User: The target is Essential recombination function protein: MKKIENTTEVKETKEETLKRLFLDNGLVKEDVYKDKRGFVIITRTGIDKIVSKQNITVAYEPVVMQKDWVVMRATATMKSGHKAKDVRNMMSFGEASDDNLMGGGKKFPVAMAEKRAMSRVVLKVAGFYEQGVFGQDEITD

The starting nanobody, numbered sequentially, is: DVQLVESGGGLVQPGGSLRLSCAASESSIRFNSMAWYRQGPGEQRELVAVIFIGGRIYYADSVKGRFTISRDNAKNMVYLLMSNLRPEDTAVYYCNRNGDGPWGQGTQVTVSS

Predicted starting complex, target first:
Amino acid sequence: MKKIENTTEVKETKEETLKRLFLDNGLVKEDVYKDKRGFVIITRTGIDKIVSKQNITVAYEPVVMQKDWVVMRATATMKSGHKAKDVRNMMSFGEASDDNLMGGGKKFPVAMAEKRAMSRVVLKVAGFYEQGVFGQDEITD
Amino acid sequence: DVQLVESGGGLVQPGGSLRLSCAASESSIRFNSMAWYRQGPGEQRELVAVIFIGGRIYYADSVKGRFTISRDNAKNMVYLLMSNLRPEDTAVYYCNRNGDGPWGQGTQVTVSS
């Protein structure tokens, strides 16, 4: 079993930044894993924890609404204080199509597009995305 | 992290064509949807086109049939070929990753006779 061992280094390295992000969002080892390519992946449960802990709000806008292709645009707002400079606002797309849905997911393309958009935009606004961290729903290859 | 530099804008007559280019500073564009936006004088920035990871393409109704988005992942380039340009296409055009910032300086397209 490989444990994520955290050092108390003062400098904020990439590893220290990730440790801080995990702790700040209440993430535990079951919320995170590495895939074969070495990417750090946050589970759907982990994404929900980030949303709840950071009080993130997400609004959706349909961009494409077709039977075999749905695109949602998600806008996330995260407030860390009451001033304008304490507000982060980010946007991202989530896409679901016959080409990238499998099994039971093909019945729910709107829901899948929403989840993919939410996962991506939450990780962007909360600072994980710039550290190369992806959501479980974003991995297609 | 990623720097996006737009180019290829200019002054063109109605009915003319232009090809806009967007150069990315690193190879990450192949893992991202890439989009073009535009902002006309006194207007809000509006979505023009998106090319998704799998190659599917969305166009706004106002440009459908006249504009073509493409990308070259090997060169880290995204293109917008604009044909049959109209005065209403006058705007600053921005390239973007995943539909959101950071925003570049953009490239000005002016359609006038």

Advisor: All structures and effects on binding here are computed predictions, not measurements.

User: Could changing binder phenylalanine 31 to isoleucine and tyrosine 58 to isoleucine cost it some grip on the target?

Advisor: No, the predicted grip tightens. In CDR1, Phe31 has no stable contact, whereas Ile31 rests against target Phe39 and Phe134. In CDR2, Ile58 keeps target Val64 and trades Val63 for Trp69 and Val71. Compact, branched side chains may fit these hydrophobic patches better than rings, though neither change is tested alone. Both enter the parent sequence, the best design so far.

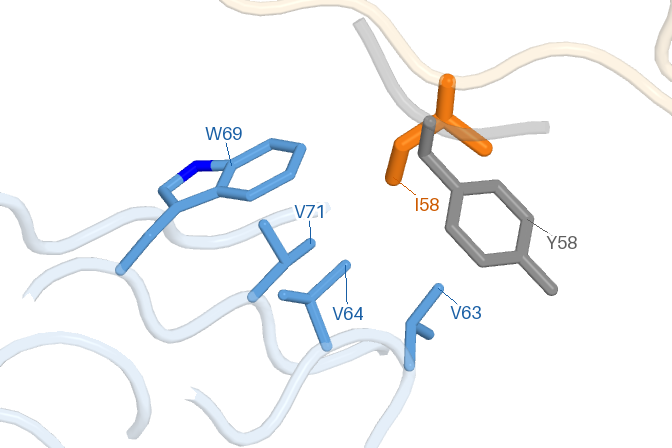
Tyrosine 58 to isoleucine beside target Val63, Val64, Trp69 and Val71, with the old side chain gray, the new orange and the target blue. In every panel, a dashed line is a polar contact in that particular model; the text counts only contacts that most of the models share.

User: Is changing phenylalanine 52 to tyrosine and arginine 56 to serine harmful or helpful?

Advisor: Very harmful, the prediction suggests, with no reliable binding pose. In the parent's CDR2, Phe52 lies across target strand residues Trp69, Val71, Phe93 and Glu95, while Arg56 leans on Trp69 and forms a salt bridge with target Asp99. Serine cannot make that bridge, and tyrosine's hydroxyl may be awkward to bury. The parent stays.

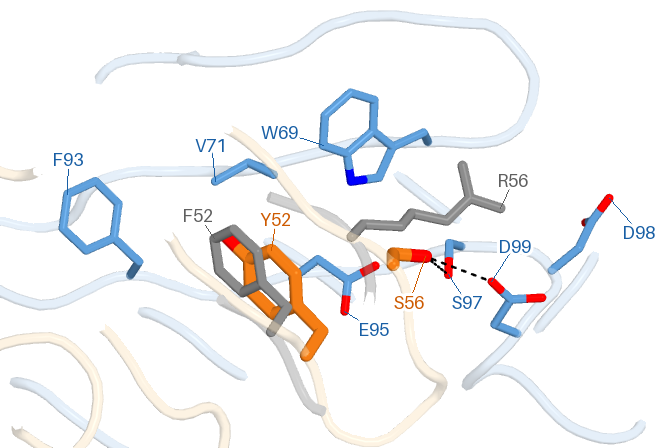
Phenylalanine 52 to tyrosine and arginine 56 to serine, near target Trp69, Phe93 and Asp99.

User: Do arginine 56 to isoleucine and asparagine 98 to glutamine make this a weaker binder?

Advisor: Yes, far weaker in the prediction, and both are dropped. Isoleucine lacks the charge to pair with target Asp99. Asn98, in CDR3, touches target Arg120 and hydrogen-bonds to Tyr129, but without a dependable pose, glutamine's effect there is unknown.

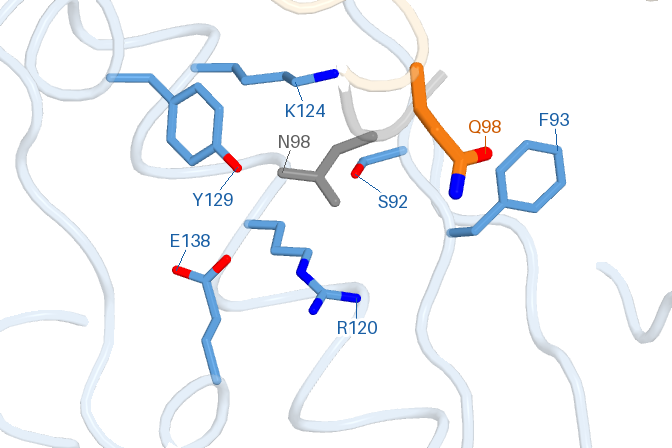
Asparagine 98 to glutamine, overlaid on the parent's pose near target Arg120 and Tyr129.

User: Could asparagine 32 to phenylalanine and phenylalanine 52 to arginine loosen the grip?

Advisor: Yes, the predicted grip loosens sharply, leaving no convincing pose. Phenylalanine cannot reproduce Asn32's hydrogen bond to target Tyr129, and arginine brings charge to a largely hydrophobic patch. Either could be responsible, and neither is kept.

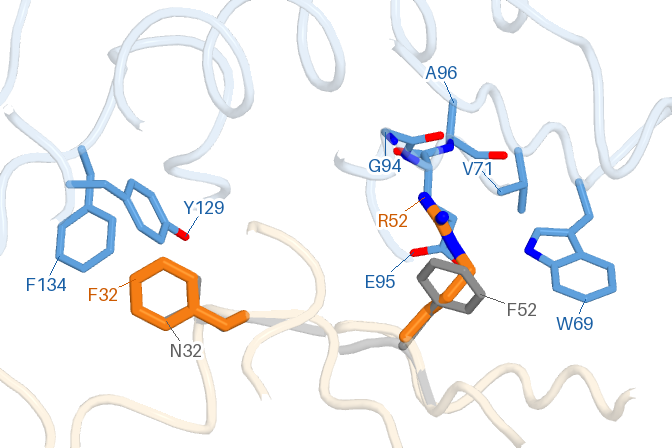
Asparagine 32 to phenylalanine and phenylalanine 52 to arginine, overlaid on the parent's pose near target Tyr129, Trp69 and Val71.

User: Are arginine 56 to tyrosine and aspartate 100 to histidine harmful or helpful?

Advisor: Very harmful, apparently: the predicted complex becomes uncertain, so the parent stands. The salt bridge to target Asp99 is again impossible, and histidine may disturb the hydrogen bond from CDR3's Asp100 to the backbone of target Met91.

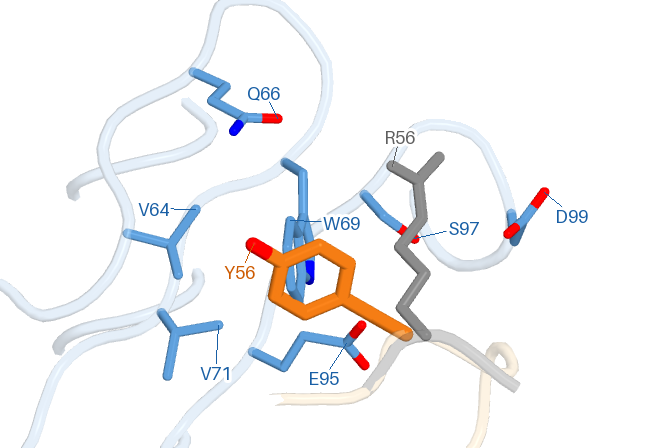
Arginine 56 to tyrosine, overlaid on the parent's pose near target Trp69 and Asp99.

User: Do serine 28 to threonine and phenylalanine 52 to methionine weaken binding?

Advisor: Yes, predicted binding is much weaker, with no settled pose, and both are discarded. Ser28 touches target Phe39, and threonine adds only a methyl group. Suspicion falls more on methionine, which is hydrophobic but lacks a flat ring to lay against target Trp69 and Phe93.

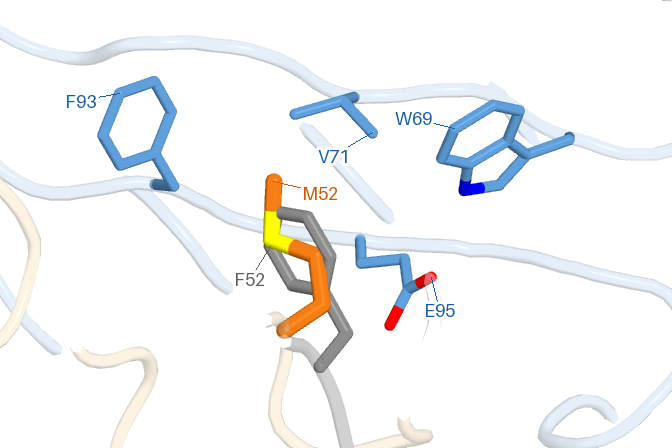
Phenylalanine 52 to methionine, among target Trp69, Val71, Phe93 and Glu95.

User: Could serine 28 to arginine and asparagine 32 to tyrosine cost some grip?

Advisor: No, the predicted grip stays about as before. Arg28 still touches target Phe39, and Tyr32 rests against target Tyr129 instead of hydrogen-bonding to it. That bond therefore seems replaceable, but with no clear gain the parent is retained.

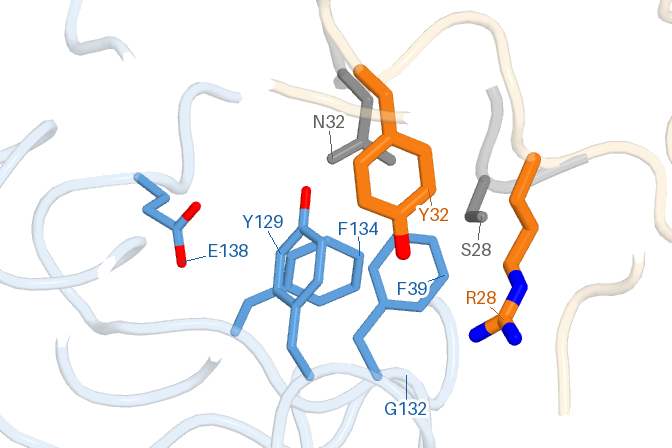
Serine 28 to arginine and asparagine 32 to tyrosine, near target Phe39 and Tyr129.

User: Are phenylalanine 52 to tyrosine, arginine 56 to tyrosine and isoleucine 57 to valine harmful or helpful?

Advisor: Very harmful by prediction, with no trustworthy pose, so none is kept. Ile57 only grazes target Trp69, making the altered ring at 52 and the lost charge at 56 likelier causes.

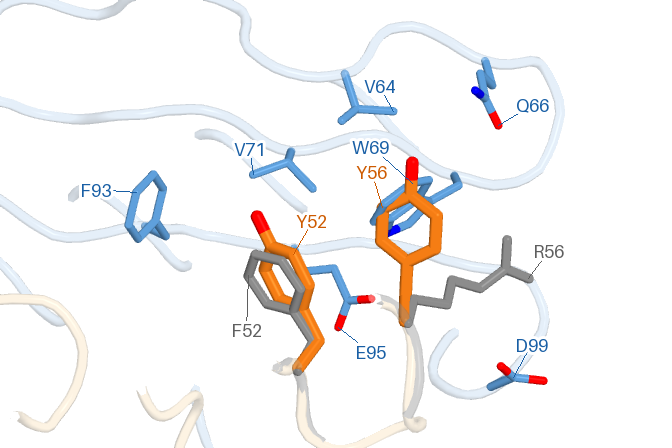
Phenylalanine 52 to tyrosine and arginine 56 to tyrosine, overlaid on the parent's pose near target Trp69, Phe93 and Asp99.

User: Do isoleucine 31 to phenylalanine and asparagine 98 to leucine make a weaker binder?

Advisor: Yes, a far weaker one is predicted, with no clear placement. Phe31 earlier lacked Ile31's contacts with target Phe39 and Phe134, and leucine's side chain cannot hydrogen-bond to target Tyr129. Their effects cannot be separated, and the parent remains.

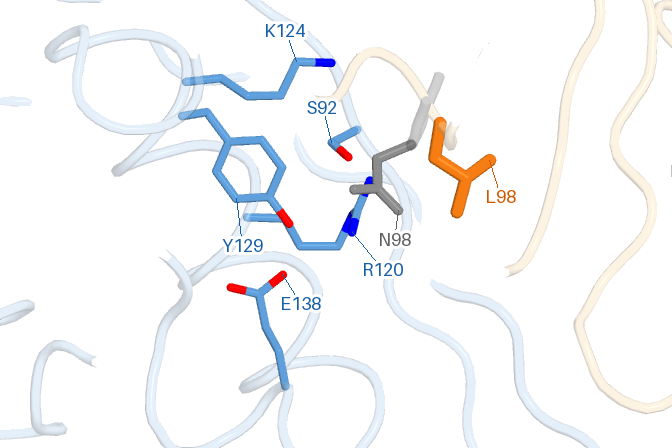
Asparagine 98 to leucine, near target Ser92, Arg120 and Tyr129.

User: Could asparagine 32 to tyrosine, arginine 97 to lysine and aspartate 100 to methionine loosen the grip?

Advisor: Yes, the modelled grip loosens greatly, no firm pose emerges, and all are dropped. Tyr32 was tolerated earlier, which points toward CDR3. There, Arg97 only brushes target Lys124, Tyr129 and Phe134, while methionine cannot copy Asp100's hydrogen bond to target Met91.

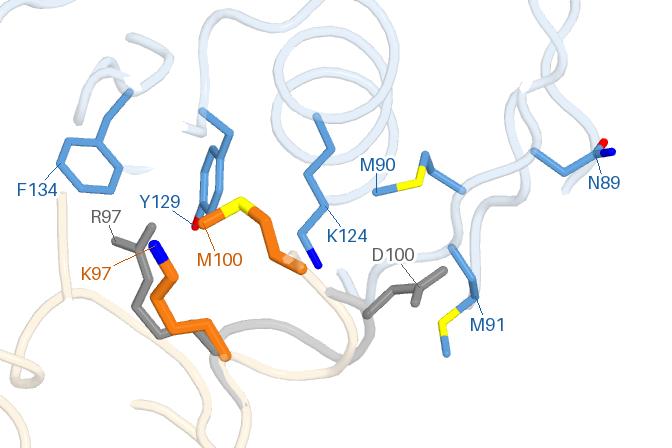
Arginine 97 to lysine and aspartate 100 to methionine, overlaid on the parent's pose near target Met91, Lys124 and Tyr129.

User: Are isoleucine 57 to alanine and asparagine 98 to glutamine harmful or helpful?

Advisor: Helpful, the prediction indicates, and both join the parent sequence. Ala57 still just skims target Trp69. The longer Gln98 leaves target Arg120 and Tyr129, hydrogen-bonding instead to Ser92 and the backbone of Phe93. Binder Ile58 also gains target Val63 and Phe93. Glutamine's earlier failure may thus reflect the accompanying loss of Arg56.

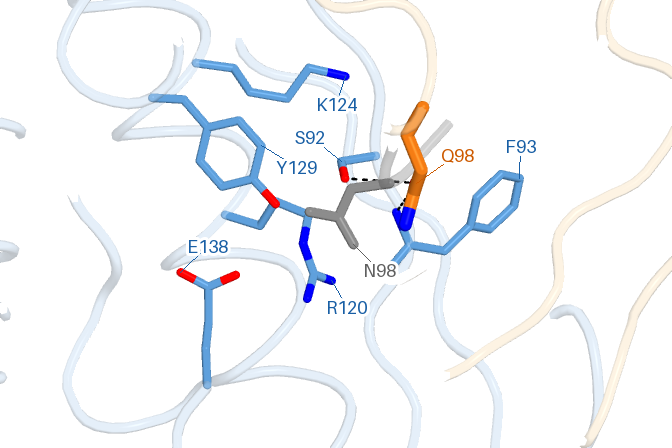
Asparagine 98 to glutamine, near target Ser92, Phe93 and Tyr129.

User: Do isoleucine 29 to phenylalanine and isoleucine 53 to proline weaken binding?

Advisor: No, predicted binding is stronger, and both carry forward. Neither position has a lasting target contact before or after, although binder Ser28 now reaches target Phe134. The contacts explain little, so perhaps CDR1 and CDR2 are better shaped.

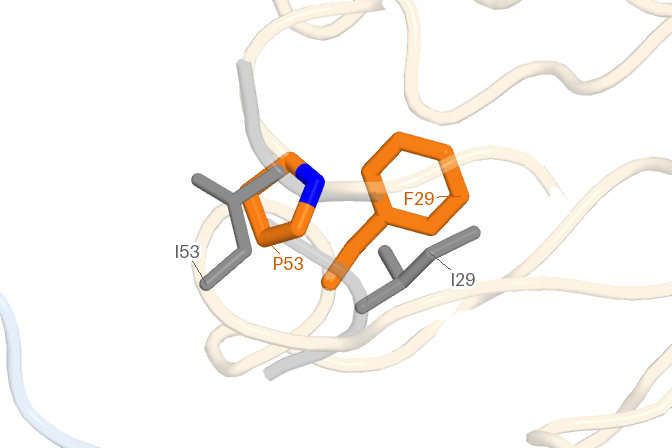
Isoleucine 29 to phenylalanine and isoleucine 53 to proline, with no target residue close enough to draw.

User: Could asparagine 32 to glutamine and serine 33 to lysine cost some grip?

Advisor: Yes, the predicted grip loosens drastically, without a credible pose, so the parent holds. Asn32 meets target Tyr129 and Phe134, and Ser33 lies just beside target Arg120. Lysine may be repelled by that arginine, and glutamine may fit differently.

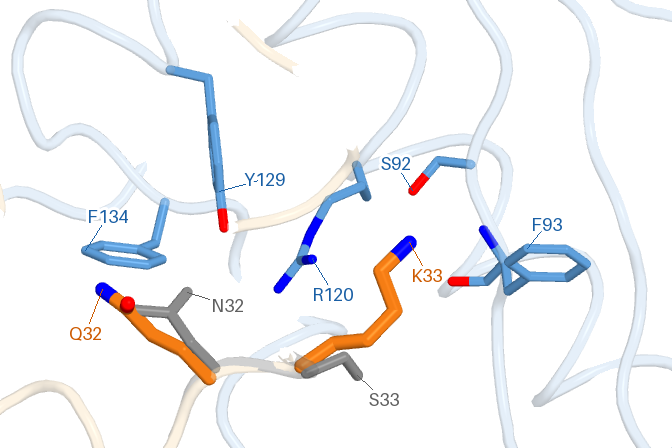
Asparagine 32 to glutamine and serine 33 to lysine, overlaid on the parent's pose near target Arg120, Tyr129 and Phe134.

User: Are asparagine 32 to aspartate, serine 33 to histidine and aspartate 100 to serine harmful or helpful?

Advisor: Helpful, as modelled, and all are adopted. Asp32 keeps asparagine's contacts and adds a salt bridge to target Arg120. His33 hydrogen-bonds to that same arginine and touches target Phe93. Position 100 shifts from target Lys124 to Tyr129, while Gln98 loses its bond to Phe93's backbone. Giving Arg120 complementary partners plausibly drives the gain.

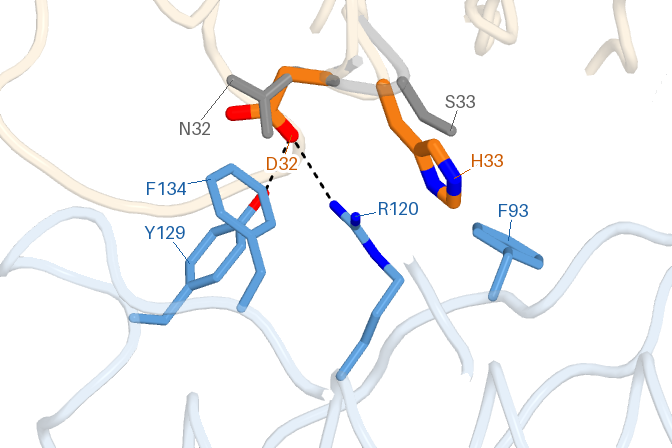
Asparagine 32 to aspartate and serine 33 to histidine, near target Phe93, Arg120 and Tyr129.

User: Do glutamine 98 to leucine and serine 100 to arginine make a weaker binder?

Advisor: No, a stronger one is predicted, and both are kept. Leu98 gives up target Ser92 but stays against Phe93. Where serine touched only target Tyr129, Arg100 hydrogen-bonds to it and to Val133's backbone, contacts Gly132 and Phe134, and forms a salt bridge with Glu138. That seems to outweigh its closeness to positively charged target Arg120 and losses elsewhere, including the Asp32 bond to target Tyr129 and the Arg56 bridge to target Asp99. Leu98 failed earlier alongside Phe31, so its value probably depends on the surrounding sequence.

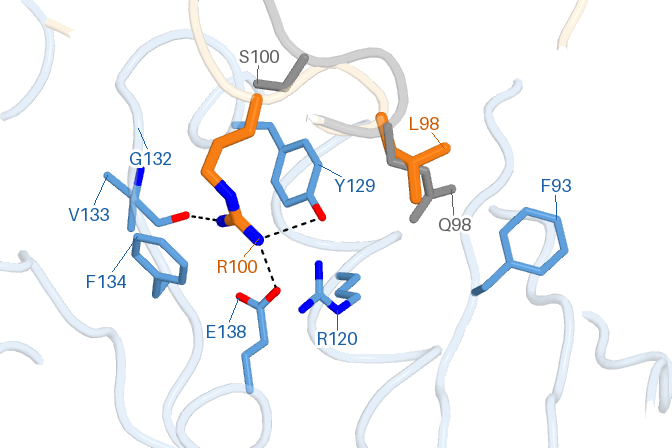
Glutamine 98 to leucine and serine 100 to arginine, with the old binder overlaid on the new pose near target Phe93, Tyr129 and Glu138.

User: Which design is best overall?

Advisor: That last one, with a confidently modelled interface and far better predicted binding than the start: DVQLVESGGGLVQPGGSLRLSCAASESSFRIDHMAWYRQGPGEQRELVAVIFPGGRAIYADSVKGRFTISRDNAKNMVYLLMSNLRPEDTAVYYCNRLGRGPWGQGTQVTVSS

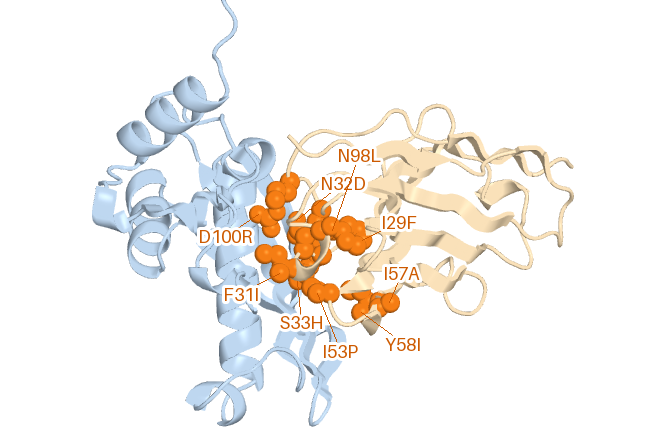
The final complex, with the target pale blue, the binder pale orange and side chains that differ from the start as orange spheres.

User: What does this target want from a binder?

Advisor: The predictions favor hydrophobic cover for the target's strands around Trp69 and Phe93, supplied by binder Leu47, Val50, Phe52, Ile58 and Leu98, with Ile31 against target Phe39 and Phe134. They also favor matched polar partners: binder Asp32 and His33 for target Arg120, Arg100 for target Tyr129 and Glu138, and Arg56 beside the target's acidic loop, where it finally pairs with Asp98.

They argue against replacing Phe52 or Arg56, since every variant doing so fares far worse, and possibly against lysine at 33, next to target Arg120. Because changes always come in groups, these preferences for individual residues remain inferences.